Fitting a nanobody to Trichinella acyl carrier protein

The target is an acyl carrier protein from Trichinella, or possibly one domain of it. The site is a largely helical surface where acidic side chains surround hydrophobic ones. The binder is a nanobody, numbered sequentially rather than by an antibody scheme.

Target sequence: MPHKLTKQEVEQRVLKVVKMFHRLQMVNDTNFTLDSHFVNDFGLDSLDHVELMLAVEEEFGIEIPDDEIEKLMTGVKLTNYVCKVKGVEN

Starting nanobody: QVKLQESGGGLVQPGESLTLSCAVSVRISDLKAMGWYRQAPGKQREMVASIRKSGITDYLDSVKGRFTVSRDNTKNTVKLQMNSLKPEDTAIYYCNAYGRIGGKMNSYWGQGTQVTVSS

Predicted structure:
């Protein structure tokens, strides 16, 4: 049977990308959740945020416009965006 | 091979201005984002200003209103106008860029240019 992409799978893959983002020194797993804010909670600068969005693009094979990047400040928002673009229903 | 080369650093008095330039060996319109970091001795590197492909800019709070980042696609450069310079702005300033070249995400850095504001 072909495996259907689920919201939970998108969530897990988003978490993986963010946790493996080594160049920004976000390595403390006990404090990261999908609700964590990249700027307010982890102090990403604007260039770090762009680099993270490029990593999300690579993981899912998508392209994120600049005006959407501004809105994608949490794992929840990233998950919802990826689900929208990939046609994941829930 | 992407190369970034900074120029325009120097020694100035408080209140004076400097313009930093970053020459880029690829079309800057192909890069997702560009910007400037600085690092003073014994301190962590910090982002000073950034500009996205779309033209959206961002600034470190302590330089807002004094520094302006811009790009010139014709001259293939990114500039940092630094006005009302203070001794605390003394640092090595680095040009930085992010882009996808050949389908791969890459980060590019210049060698740095020294800015010294006398105390």

The site's hydrophobic residues include Leu47, Val50, Leu54 and Ile69, and its acids include Asp45, Asp48, Glu51, Glu57, Asp66 and Glu70. All structures here are computed, and every verdict on binding comes from a prediction, not a measurement. Each step makes substitutions in the reference, the best nanobody so far, and is compared with it.

Problem: What does Arg52→Leu do in CDR2?

Solution: The prediction is about level. Arginine lies against target Val50, Asp66 and Ile69, while leucine reaches only Asp66. The extra reach seems to count for little, and the reference stays.

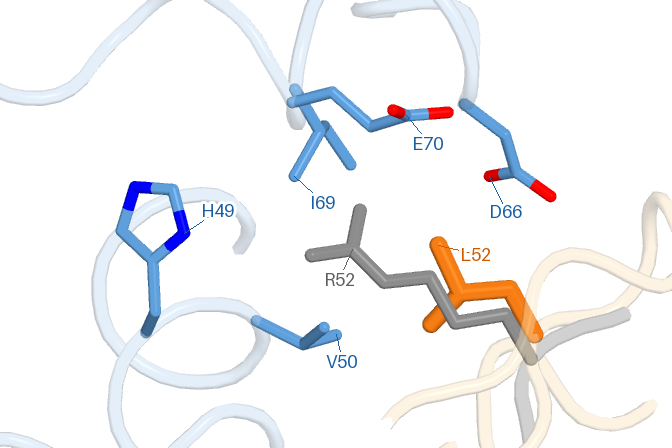
Arg52→Leu near target Val50, Asp66 and Ile69, with the old side chain gray, the new one orange and target residues blue. Dashes in these pictures mark polar contacts in a single prediction; the description keeps to bonds found in a majority of the models.

Problem: How does Asp58→Ser fare in CDR2?

Solution: It roughly ties by the score. Aspartate hydrogen-bonds to target Ser46, whereas serine, in a different pose, bonds to target Asp66. One polar contact may offset the other, and Asp58 is kept.

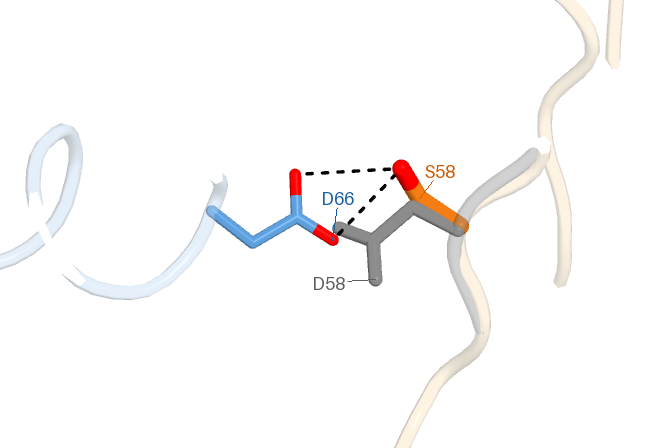
Asp58→Ser near target Asp66, with the old binder laid onto the new pose.

Problem: What about Asn96→Asp, at the base of CDR3?

Solution: The prediction hardly moves. Asparagine only grazes target Leu47, and aspartate makes no lasting contact. The binder's Tyr98 and Met105 lose contacts with target Glu51, at no evident cost. The reference is unchanged.

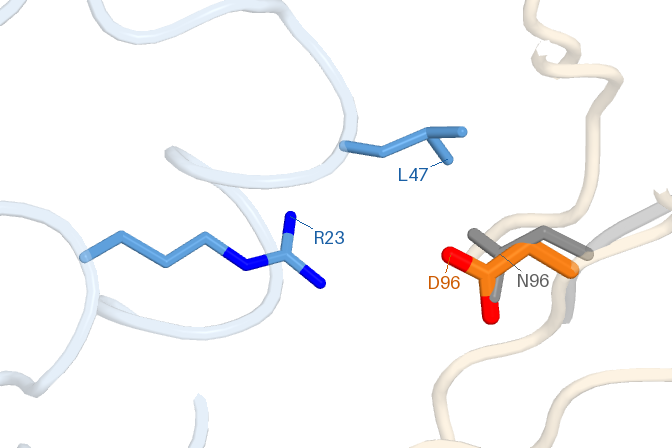
Asn96→Asp with target Arg23 and Leu47.

Problem: What happens with Asp58→Tyr in CDR2?

Solution: It comes out behind in the prediction and is dropped. No reliable pose emerges to show what replaces the bond to target Ser46. Since serine is tolerated here, the ring's bulk is a likelier cause than the lost charge.

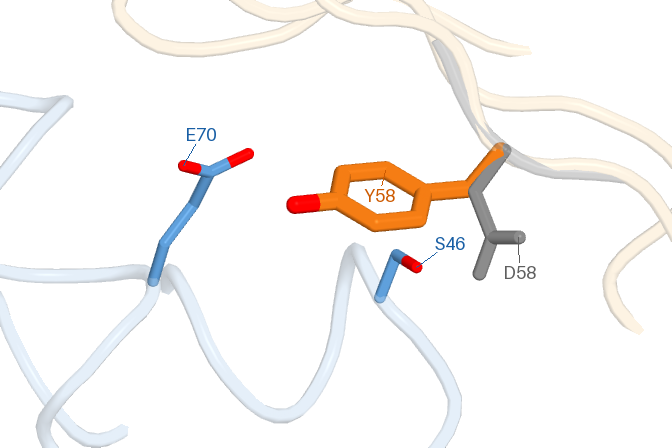
Asp58→Tyr laid onto the earlier pose, near target Ser46 and Glu70.

Problem: How does Ser50→Lys play out in CDR2?

Solution: The variant is inferior by the score, so serine stays. Serine sits against target Leu47, and the lysine variant cannot be placed with confidence. A long, charged side chain probably fits poorly against that hydrophobic neighbor, even on an acidic target.

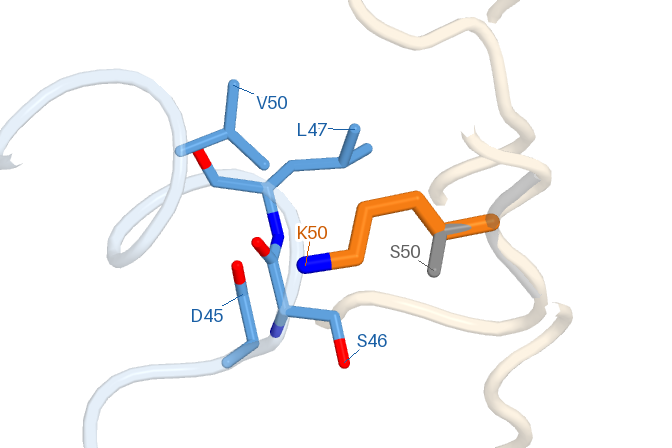
Ser50→Lys laid onto the earlier pose, near target Asp45, Ser46, Leu47 and Val50.

Problem: And Ser50→Lys together with Arg100→Phe in CDR3?

Solution: The pair comes out far behind in the prediction, with an uncertain pose, and is discarded. Arg100 forms a salt bridge with target Glu57 and a hydrogen bond to the backbone of target Leu54. Phenylalanine's side chain can do neither, which may explain the steeper fall than with lysine alone.

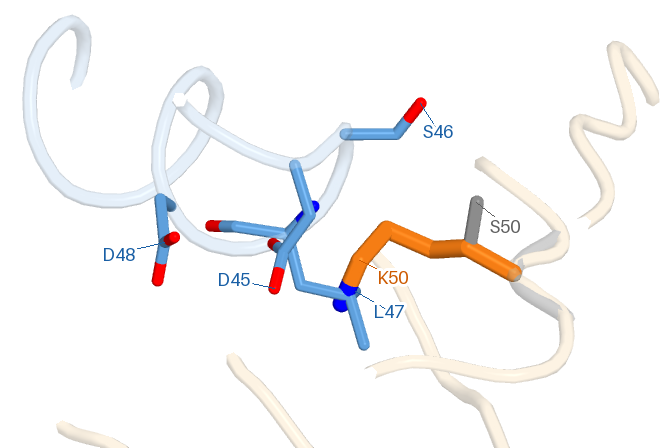
Ser50→Lys laid onto the earlier pose, near target Asp45, Ser46, Leu47 and Asp48.

Problem: What follows from Lys32→Arg in CDR1 and Gly99→Phe in CDR3?

Solution: This pair comes out ahead in the prediction and becomes the reference. Like lysine, Arg32 contacts target Leu54, Glu57 and the Ile64 backbone. It gives up target Val50 in this model but adds a salt bridge to Asp66, plausibly because its broad charged tip can span two acids. Neither residue at binder position 99 makes steady contact, and Arg100 loses its bond to the target backbone. The new bridge is an attractive explanation, but neither substitution is tested alone.

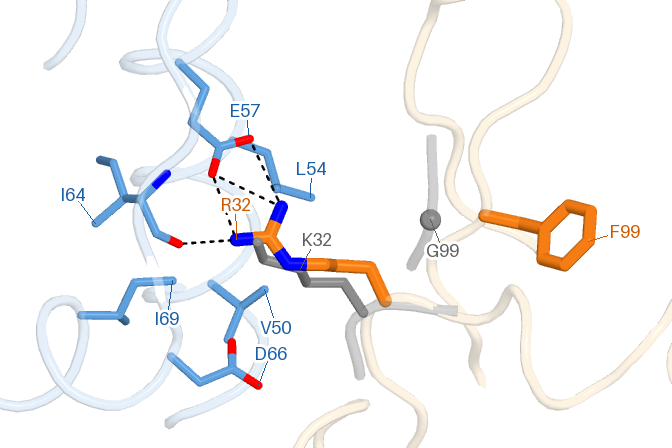
Lys32→Arg and Gly99→Phe with target Val50, Leu54, Glu57, Ile64 and Asp66.

Problem: What does Arg52→Leu do in this new background?

Solution: Again there is little to choose by the score, and arginine stays. Leucine still touches target Asp66 but loses the bond to its backbone, along with contacts to target Val50 and Ile69. The binder's Ser50 also loses a bond to target Ser46. These contacts appear dispensable here.

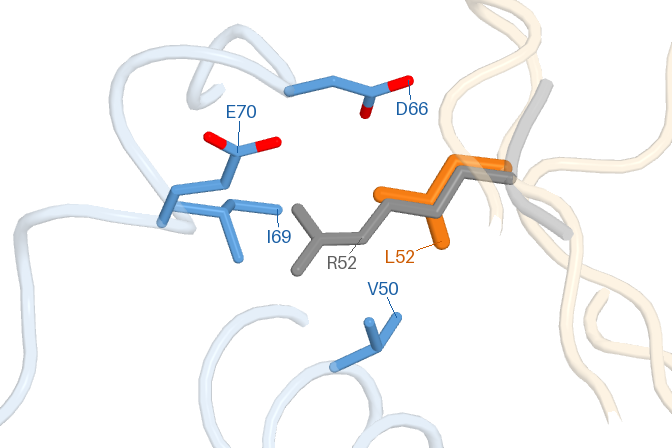
Arg52→Leu with target Val50, Asp66, Ile69 and Glu70.

Problem: How do Ala33→Val in CDR1 and Ser50→Phe in CDR2 fare?

Solution: They are far inferior by the score and are set aside. Alanine skims target Leu47 and Val50, while valine meets Leu54. Phenylalanine keeps target Leu47 and adds Val50, but loses serine's bond to Ser46. The pose shifts: binder Arg52 and Arg100 gain polar contacts, but framework Tyr37 leaves target Asp45 and Leu47. The combined bulk may be levering the nanobody out of its seat.

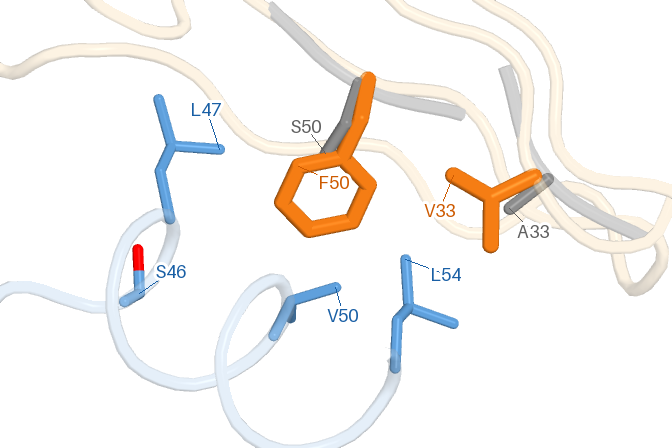
Ala33→Val and Ser50→Phe near target Ser46, Leu47, Val50 and Leu54, with the old binder laid onto the new pose.

Problem: What is the effect of Tyr98→Arg in CDR3?

Solution: Superior by the score, this variant takes over as the reference. Tyrosine rests on target Leu47 and Glu51 and hydrogen-bonds to the latter. Arginine still lies along Leu47, bonds to its backbone, and forms salt bridges with target Asp48 and Glu51. Its charge likely suits this pair of acids better than a neutral hydroxyl does.

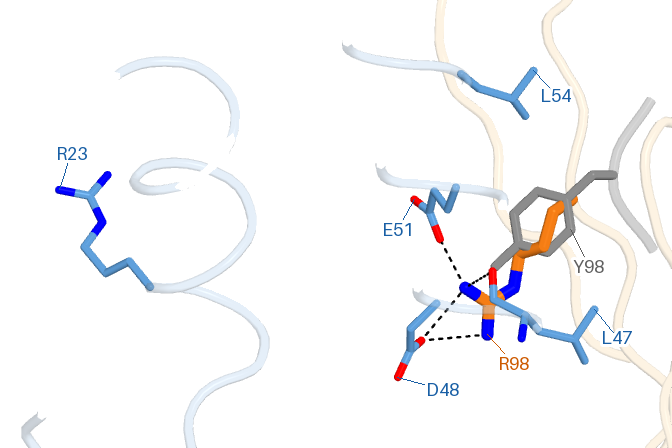
Tyr98→Arg with target Arg23, Leu47, Asp48 and Glu51.

Problem: What about Arg32→Met with Ala33→Tyr, both in CDR1?

Solution: The prediction puts them far behind, with no dependable pose, and neither is kept. Methionine cannot reproduce arginine's salt bridges to target Glu57 and Asp66, and tyrosine may be too large for alanine's place against target Val50. Either or both could be responsible.

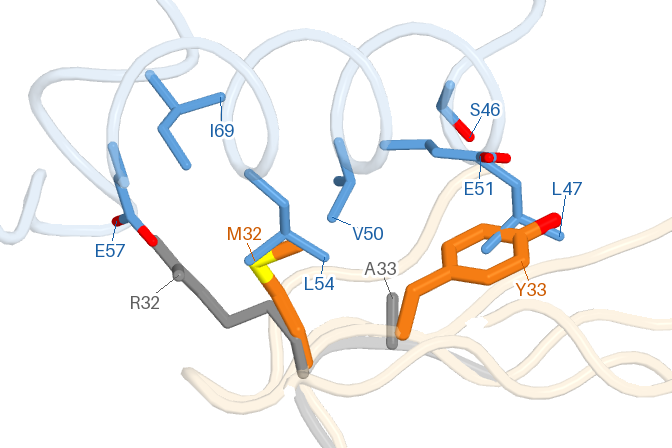
Arg32→Met and Ala33→Tyr laid onto the earlier pose, near target Leu47, Val50, Leu54 and Glu57.

Problem: How does Gly35→Arg fare at the end of CDR1?

Solution: It is much inferior by the score, so glycine remains. Glycine makes only glancing contact with target Leu47, and the variant finds no convincing pose. The likely reading is that there is no room here for a long, charged side chain.

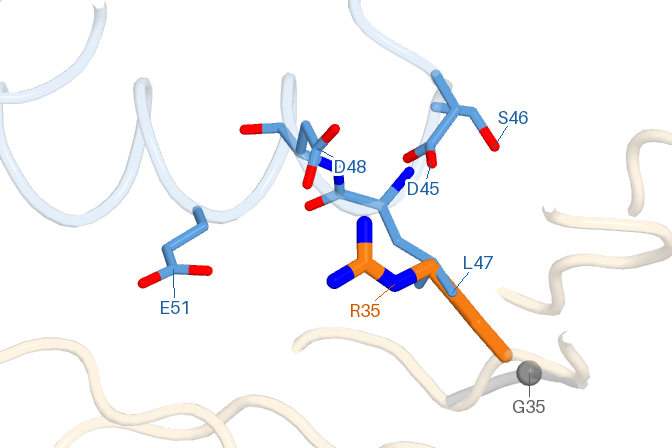
Gly35→Arg laid onto the earlier pose, near target Asp45, Leu47, Asp48 and Glu51.

Problem: What does Met105→Pro do in CDR3?

Solution: Proline comes out ahead in the prediction and joins the reference. Methionine touches target Glu51 and Leu54, while proline nestles against Leu54 and Ala55. Elsewhere, binder Met47, Arg52 and Ile56 gain contacts with target Ser46, Ile69 and Asp66, respectively. The compact ring may suit this hydrophobic patch and may also steady the loop.

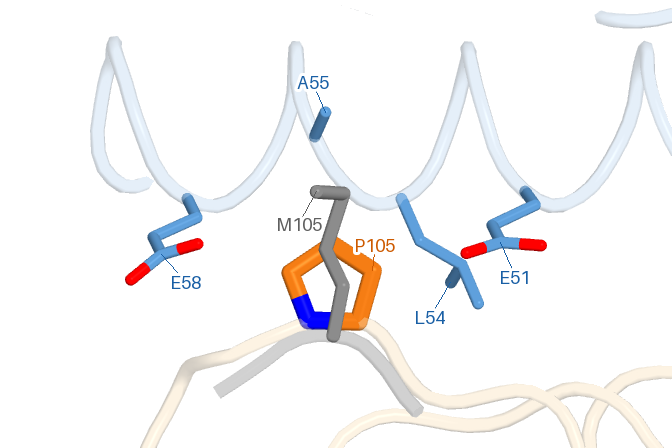
Met105→Pro with target Glu51, Leu54 and Ala55.

Problem: What comes of Ser54→Gly in CDR2 with Gly103→Arg in CDR3?

Solution: The pair falls far behind in the prediction and is left out. Serine holds target Asp66 through side-chain and backbone hydrogen bonds, while Gly54 merely brushes it. Gly103 lightly touches target Glu58, but arginine finds no stable partner. Binder Arg52, Asp58 and Arg100 also shed contacts. Losing the bonds to Asp66 is a plausible cause, though the effects cannot be separated.

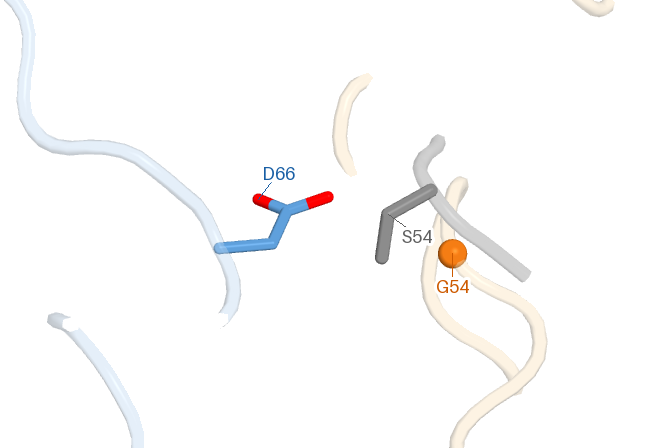
Ser54→Gly with target Asp66.

Problem: How do Ser50→Thr in CDR2 and Phe99→Asp in CDR3 compare?

Solution: They are inferior by the score, and the reference holds. Threonine touches target Ser46 and Leu47 but lacks serine's hydrogen bond, and framework Met47 loses contact with both. Binder position 99 only grazes target Leu54 either way. The extra methyl group, the added negative charge near an acidic surface, or both may be at fault.

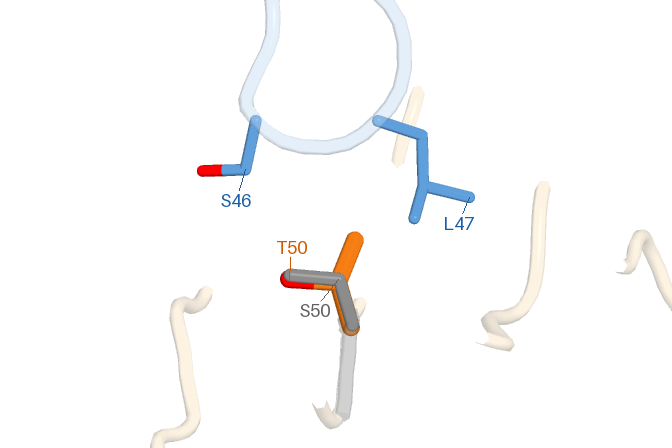
Ser50→Thr with target Ser46 and Leu47.

Problem: What happens with Arg52→Tyr and Ile56→Val in CDR2?

Solution: They come out far behind in the prediction, without a trustworthy pose, and are not adopted. In the reference, Arg52 contacts target Val50, Asp66 and Ile69 and forms a salt bridge with Glu70, while Ile56 leans on Asp66 and Glu70. Since leucine at binder position 52 is tolerated earlier, lost charge alone is a weak explanation. Tyrosine's bulk or valine's shorter reach may matter.

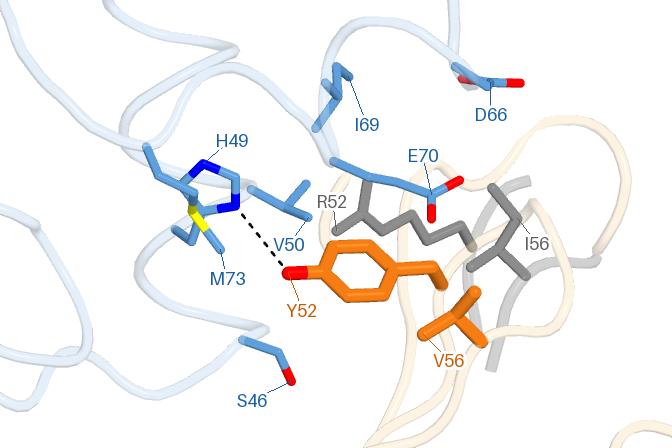
Arg52→Tyr and Ile56→Val laid onto the earlier pose, near target Val50, Asp66, Ile69 and Glu70.

The best design overall carries Lys32→Arg, Tyr98→Arg, Gly99→Phe and Met105→Pro. It comes out far ahead of the start in the prediction, with a confidently modelled interface.

Final nanobody: QVKLQESGGGLVQPGESLTLSCAVSVRISDLRAMGWYRQAPGKQREMVASIRKSGITDYLDSVKGRFTVSRDNTKNTVKLQMNSLKPEDTAIYYCNARFRIGGKPNSYWGQGTQVTVSS

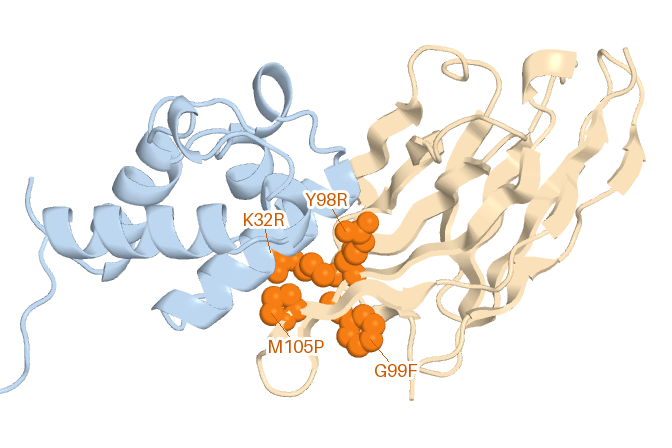
The final complex, with the target pale blue, the binder pale orange and side chains that differ from the start as orange spheres.

What does this target want from a binder? The predictions favor positive charge where it can reach the acids: Arg32 between target Glu57 and Asp66, Arg100 at target Glu57, and Arg98 at target Asp48 and Glu51, even with target Arg23 close by. They favor compact Pro105 against target Leu54 and Ala55. Hydrogen bonds complete the modelled interface, from binder Tyr37 to target Asp45, binder Ser50 and Asp58 to target Ser46, and binder Ser54 to target Asp66. Binder position 52 accepts leucine as well as arginine, and Phe99's own contribution is unresolved.

The predictions also favor keeping binder Ala33, Gly35 and Ser50 small where they face target Leu47 and Val50, although the evidence for Ala33 comes only from paired substitutions. They argue against bulk at these positions, a large ring at binder position 58, and adding positive charge where there seems to be no room for it.